# Shaping a minibinder against a nucleoside diphosphate kinase regulator

The target is a nucleoside diphosphate kinase regulator from Sphingomonadales.

Target sequence: MPSATQKAATRKPVIHISESDYDRIADLALRMERNSPDLAQQVLSEIDRARVHPDAKLPGNVVRIGSEVEFLDESSDTRRRVRLVMPFKADIAAGRISVMTSVGAGLIGLSEGQEINWPCPDGRPRVLRILAVVQSPEDEAAA

Starting binder: SEEEMLMDLWVAAMYGTVEQLKEFEKEKFTPEQKKVLKEMIEAKKKGASFEELQKLFEKFMKAGQ

The predicted pose of the binder on its target:
């Protein structure tokens, strides 16, 4: 029987990821292996299940590292905006969310219209709907 | 490269040992970044949580802007 823990870690649909995002996340995971081998292997396993696309072929409405994502919090009818970044660029006060957080990892490969659970400090997740994905100027130029 | 060094620094801060983090004191950082790096090292010695270390790392990155 599959354990609930394993199911929770791998329940997402097939995601679509660019080659550059795949390479960056894999490189970070390999750097983590020395001190956190189980976590590094988990990260590598997750991205190895993704469909990898050349950077220019990934649809413009798919979240990638560098994307700005606008959400609707349906419970409060408010909008929020974040940018997905590598961990060393994270700044929650500035709206930059690391790809290595559960929220950030959950965003990779999603597109407009999809929902994500946003964890709160009290352990009560909010459901946010993606309204818009805006790619960074560098990614738009390459596409 | 700078990006690779920053990845190694972040990994050392969050998952590495105090000794691994202290190796970064030799890097060329701004005076304010060096100060925050020492804060991170002290926090790590005291068993700071992931969240506390992540906040210090964000402070470190802001200090270099």
């Amino acid at each position: 029987m599959p354990s609930a823990t394993q199911k929770a870690a791998t329940r997402k649909p097939v995601i679509h990821i660019s080659e550059s995002d795949y390479d960056r996340i894999a490189d970070l995971a390999l750097r983590m292996e020395r001190n956190s081998p189980d976590l590094a292997q988990q990260v590598l396993s997750e991205i190895d299940r993704a469909r990898v696309h050349p950077d220019a072929k990934l649809p413009g409405n798919v979240v990638r590292i560098g994307s700005e994502v606008e959400f609707l919090d349906e419970s409060s009818d408010t909008r929020r905006r974040v940018r997905l970044v590598m961990p060393f660029k994270a700044d929650i006060a500035a709206g930059r969310i690391s790809v290595m957080t559960s929220v950030g990892a959950g965003l990779i490969g999603l597109s407009e219209g999809q929902e994500i659970n946003w964890p709160c400090p009290d352990g009560r997740p909010r459901v946010l709907r993606i309204l818009a994905v805006v790619q960074s100027p560098e990614d738009e130029a390459a596409a | 490269s700078e990006e690779e060094m920053l990845m190694d620094l972040w990994v050392a801060a969050m998952y590495g040992t105090v000794e691994q983090l202290k190796e970064f004191e030799k890097e060329k950082f701004t005076p304010e970044q060096k100060k925050v790096l020492k804060e991170m090292i002290e926090a790590k010695k005291k068993g700071a949580s992931f969240e506390e270390l992540q906040k210090l790392f964000e402070k470190f990155m802001k200090a270099g802007q």

Every structure here, and every gain, loss or tie, is estimated by computation and has not been measured.

## Facing the target's Asp91

What happens if the starting binder, our first baseline, has aspartate in place of Glu58 in its fourth helix?

Prediction: The variant ranks lower, so the baseline stays. Glu58 rests against the target's Ala90 and Asp91, despite sharing the negative charge of Asp91. The shorter aspartate gives up that packing but remains near Asp91, probably keeping the repulsion without the compensation. The binder's Trp10 also loses touch with the target's Met100.

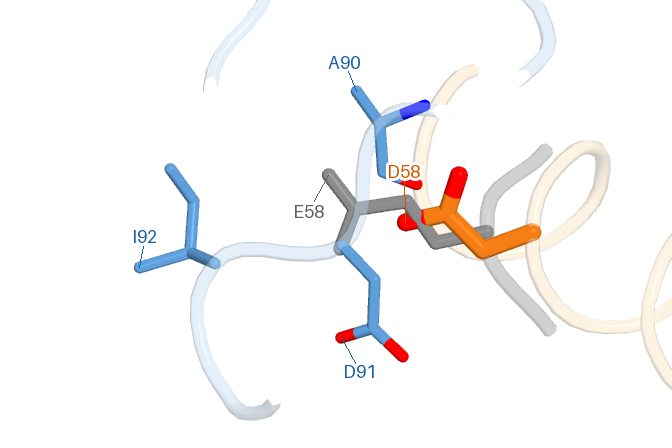
Aspartate in place of Glu58 beside Ala90, Asp91 and Ile92, with the old side chain gray, the new one orange and the target's residues blue. Each close-up shows one of several predicted models, with close polar atoms joined by dashes; a bond that most other predictions lack is treated as absent in the text.

## Along the binder's first helix

How does the binder fare with lysine in place of Tyr15?

Prediction: It comes out far behind. Tyr15 lies against the target's Met32, Ser36 and Leu39, a largely nonpolar patch. With lysine, the calculation cannot place the binder reliably, so there are no new contacts to read. A charge may be a poor match for this surface.

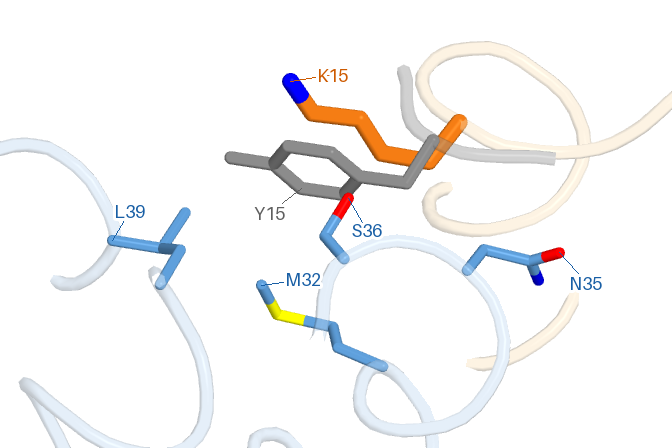
Lysine in place of Tyr15, with the target's Met32, Asn35, Ser36 and Leu39.

Near the start of the same helix, what about lysine in place of Glu3?

Prediction: The calculation strongly disfavors this swap. Glu3 touches the target's Phe88, while the variant has no dependable binding arrangement. Losing that contact alone hardly explains so large a drop. Repulsion from the target's nearby Arg24 is a possible cause.

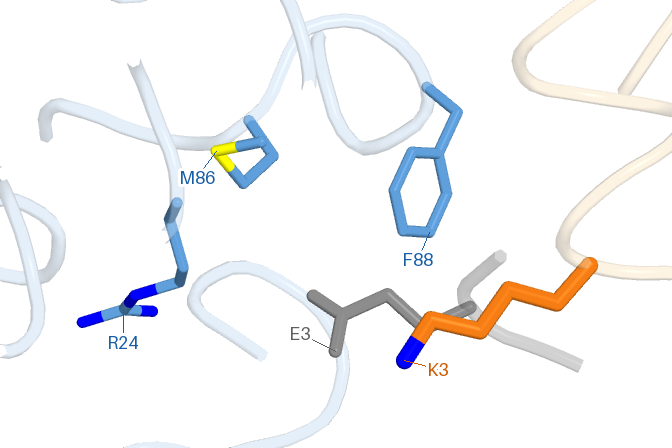
Lysine in place of Glu3, with the target's Arg24, Met86 and Phe88.

What follows from glutamine in place of the binder's Tyr15?

Prediction: This variant ranks much lower, and its position on the target is again uncertain. Glutamine is neutral, so charge cannot be the whole problem at this site. Like lysine, it ends in a polar group, which probably substitutes poorly for a ring lying against the target's Met32 and Leu39.

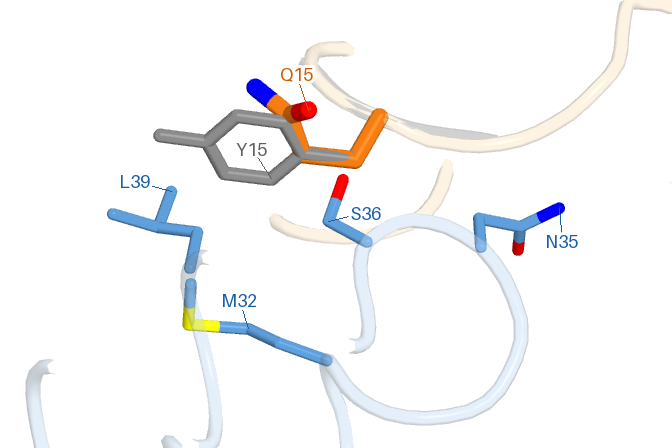
Glutamine in place of Tyr15, with the variant laid onto the baseline's pose beside the target's Met32, Asn35, Ser36 and Leu39.

What does lysine in place of Glu4 do to the binder?

Prediction: The design falls well behind. Glu4 leans on the target's Arg31 and forms a salt bridge with it, although it also sits near the negative Asp27. Lysine loses both the packing and the bridge, and puts a positive charge beside Arg31. Attraction appears to have turned into repulsion.

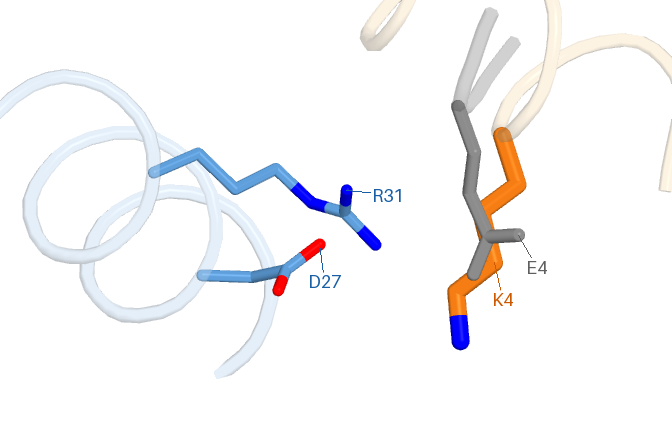
Lysine in place of Glu4, with the target's Asp27 and Arg31.

And if the binder has methionine in place of Tyr15?

Prediction: It comes out ahead and becomes the baseline. Methionine keeps the contact with the target's Met32 and exchanges those with Ser36 and Leu39 for one with Asn35. An aromatic ring therefore seems unnecessary. Set beside lysine and glutamine, which are also long and flexible, methionine suggests that nonpolar character is what counts here.

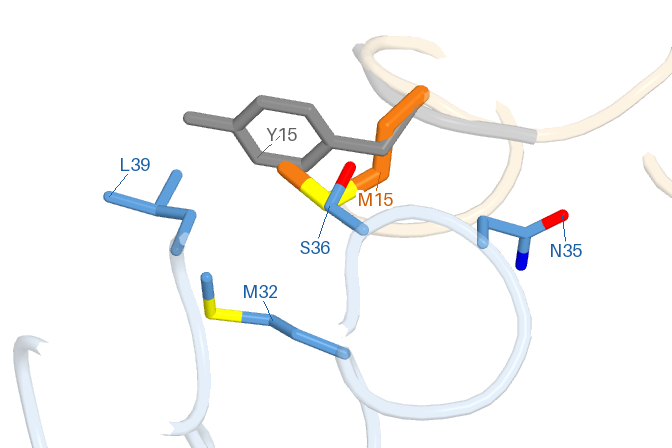
Methionine in place of Tyr15, with the target's Met32, Asn35, Ser36 and Leu39.

## Around the target's Phe88 and the following loop

Where does tyrosine in place of Leu6, in the binder's first helix, leave the design?

Prediction: It ranks lower, and leucine stays. Both side chains meet the target's Phe88, but other contacts shift. The binder's Glu58 gains a hydrogen bond to the backbone of the target's Ile92, while Glu3 loses the salt bridge it now makes with Arg24, and Asp8 stops resting on Arg31. The bulkier ring may nudge the helix away from those arginines.

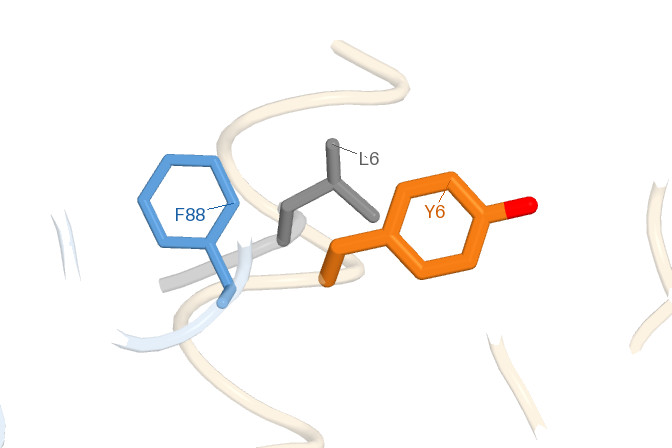
Tyrosine in place of Leu6, with the target's Phe88.

Back on the binder's fourth helix, how does serine in place of Glu58 compare?

Prediction: The calculation favors it, and the swap is carried forward. Serine still touches the target's Asp91, without the like charge, and hydrogen-bonds to the backbone of Ala90. Elsewhere, the binder's Gln54 gains a hydrogen bond to the backbone of the target's Pro87, and Met7 reaches Arg24. Since aspartate was also shorter yet ranked lower, the benefit probably comes from shedding the charge and supplying a hydroxyl.

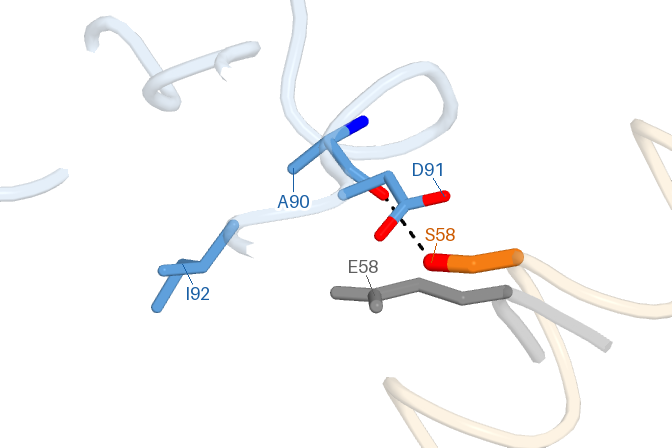
Serine in place of Glu58, with the target's Ala90, Asp91 and Ile92.

Next door, what comes of methionine in place of Phe57?

Prediction: This design ranks higher and takes over as the baseline. Methionine meets the target's Phe88 as the phenylalanine did, and the binder's Met61 now joins it there. A flexible chain may leave more room than a rigid ring for its neighbors to close around Phe88.

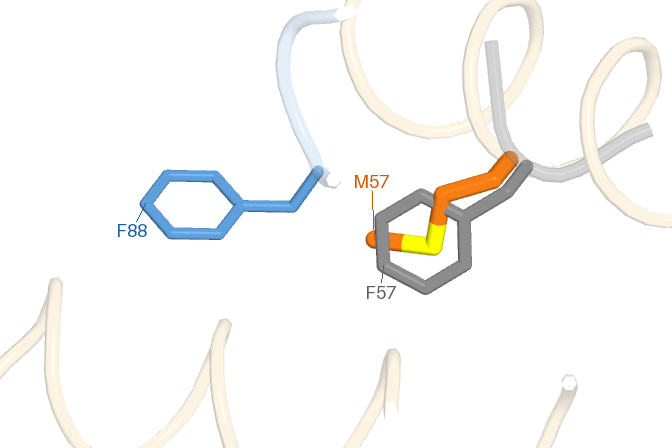
Methionine in place of Phe57, with the target's Phe88.

## The target's Leu28, Pro87 and Arg31

What is the effect of lysine in place of Trp10, midway along the binder's first helix?

Prediction: The swap is heavily disfavored. In the baseline, Trp10 spans the target's Leu28, Pro87 and Phe88, bridging separate stretches of the target chain. The lysine variant cannot be positioned with any certainty. A slender, charged side chain is presumably ill suited to covering this nonpolar surface.

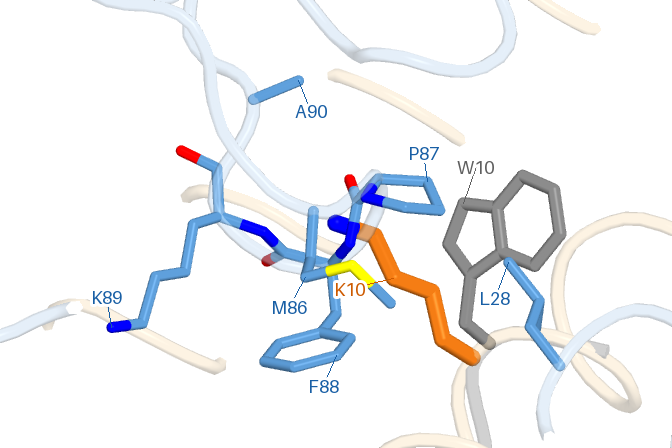
Lysine in place of Trp10, with the variant laid onto the baseline's pose beside the target's Leu28 and Met86 through Ala90.

How does the binder respond to glutamine in place of Glu4?

Prediction: It comes out about level, and the baseline keeps glutamate. Glutamine still lies against the target's Arg31, giving up the salt bridge but also the like-charge encounter with Asp27. Those effects may cancel. Together with the lysine step, this suggests that position 4 can do without a negative charge but tolerates a positive one poorly.

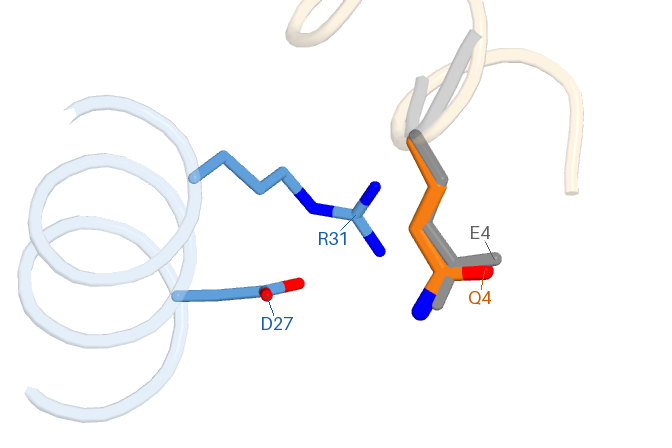
Glutamine in place of Glu4, with the target's Asp27 and Arg31.

On the binder's fourth helix, what about arginine in place of Gln54?

Prediction: The variant ranks far lower. Arginine reaches the target's Ile92 but loses glutamine's hydrogen bond to the Pro87 backbone. The binder's Ser58 also loses its bond to Ala90, and Met7 leaves Phe88, although Trp10 picks up Met32. The longer side chain seems to unsettle the fit along this stretch of target backbone.

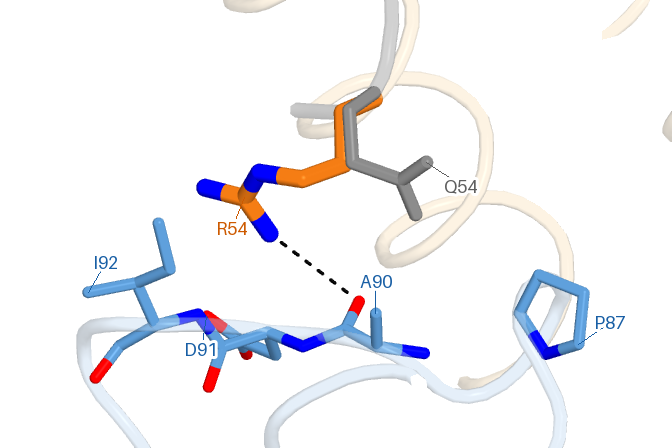
Arginine in place of Gln54, with the target's Pro87, Ala90, Asp91 and Ile92.

What happens with methionine in place of the binder's Trp10?

Prediction: It finishes far behind the baseline, with no trustworthy model of the complex. Methionine is nonpolar, so that quality alone appears insufficient here. Reaching across the target's Leu28, Pro87 and Phe88 probably takes the broad, flat surface of tryptophan.

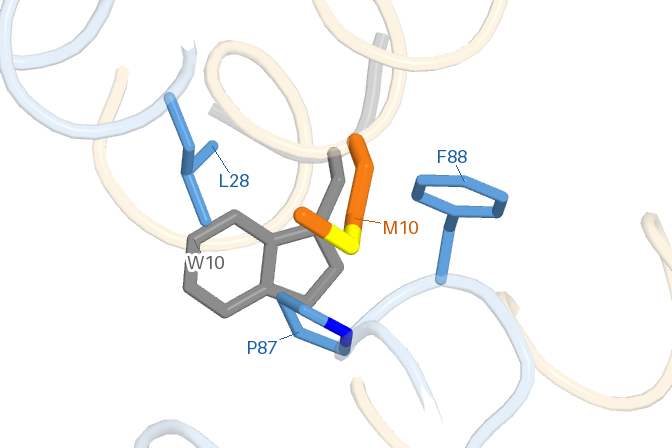
Methionine in place of Trp10, with the variant laid onto the baseline's pose beside the target's Leu28, Pro87 and Phe88.

In the same helix, how does methionine in place of Asp8 fare?

Prediction: The calculation disfavors it by a wide margin. Methionine touches the target's Arg31, as aspartate does, but cannot form the salt bridge. The binder's Glu4 and Met7 also stop packing against Arg31, and Met7 leaves Arg24. New contacts from Glu3 to Arg24 and from Trp10 to Met32 do not make up the difference. Asp8 may hold Arg31 where its neighbors can use it.

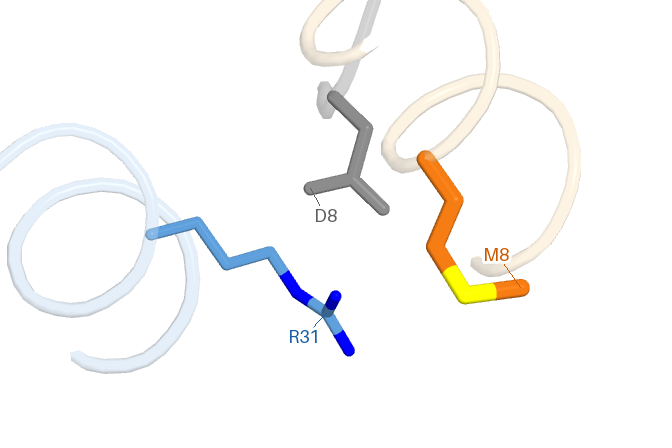
Methionine in place of Asp8, with the target's Arg31.

And with tyrosine in place of the binder's Asp8?

Prediction: This too ranks much lower. The ring lies against the target's Arg31, but the salt bridge is gone. The binder's Glu4 loses its own bridge and packing there as it moves away from Asp27, while Trp10 gains Met32. Both replacements for Asp8 keep touching the arginine, so its charge pairing, perhaps along with its small size, is the likely missing ingredient.

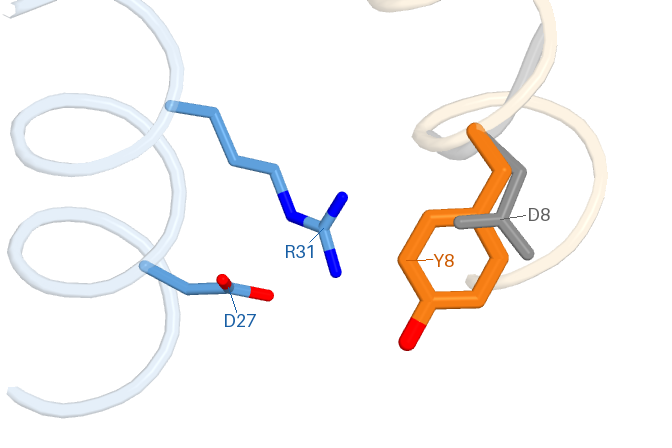
Tyrosine in place of Asp8, with the baseline binder laid onto the variant's pose beside the target's Asp27 and Arg31.

What does phenylalanine in place of Met7 do to the binder?

Prediction: It drops far behind. Met7 nestles among the target's Arg24, Asp27, Leu28, Arg31 and Phe88, and phenylalanine keeps all but Arg24. The binder's Trp10 gains Met32, but Glu4 pulls away from Asp27 and Arg31, losing its salt bridge. That bridge seemed dispensable in the glutamine step, so a rigid ring fitting awkwardly in a crowded site is the likelier explanation.

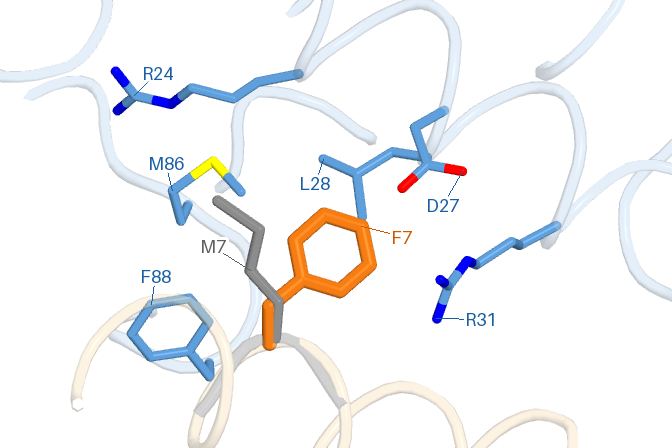
Phenylalanine in place of Met7, with the baseline binder laid onto the variant's pose beside the target's Arg24, Asp27, Leu28, Arg31, Met86 and Phe88.

How does tyrosine in place of the binder's Trp10 compare?

Prediction: The swap is strongly disfavored. Tyrosine keeps the target's Pro87 and Phe88 but no longer reaches Leu28. The binder's Met7 gains Met86 and loses Arg24, while Arg31 loses its bridge to Glu4 and its packing with Asp8. As with lysine and methionine, a smaller side chain seems unable to cover the whole site.

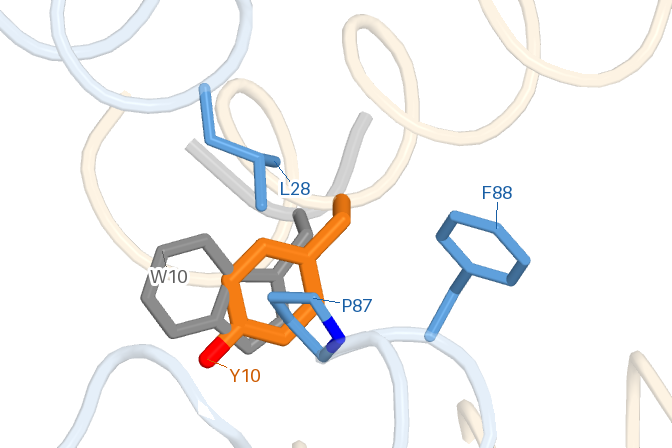
Tyrosine in place of Trp10, with the target's Leu28, Pro87 and Phe88.

## What this target wants from a binder

The best design overall carries methionine in place of Tyr15, methionine in place of Phe57 and serine in place of Glu58. It ranks far higher than the starting binder, and its interface is predicted with confidence.

Final binder: SEEEMLMDLWVAAMMGTVEQLKEFEKEKFTPEQKKVLKEMIEAKKKGASFEELQKLMSKFMKAGQ

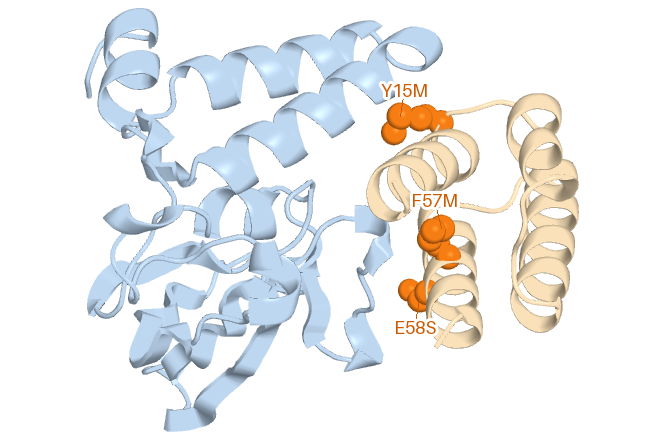
The whole final complex, with the target pale blue, the binder pale orange and the side chains that differ from the start as orange spheres.

The predictions favor a nonpolar center built around the target's Leu28, Pro87 and Phe88. On the binder, that means broad tryptophan at position 10, leucine at 6, and flexible methionine at 7 and 57, supported by Met61. Aromatic rings rank lower at 6, 7 and 57, as does every replacement tried for Trp10. Beside the target's Met32, position 15 does best with methionine and poorly with polar or charged ends.

Around that center, the calculations favor acids facing the target's arginines: Glu3 toward Arg24 and, especially, Asp8 toward Arg31. Position 4 accepts glutamate or glutamine, but lysine is strongly disfavored at both 3 and 4.

Along the target's Pro87 to Asp91, the predicted preference is for neutral hydrogen-bond donors, with the binder's Gln54 and Ser58 reaching the backbone. Arginine at 54 and an acid at 58 are the choices to avoid. The binder's Val11, Gln20 and Lys62 also meet the target in the model, but no step tests them.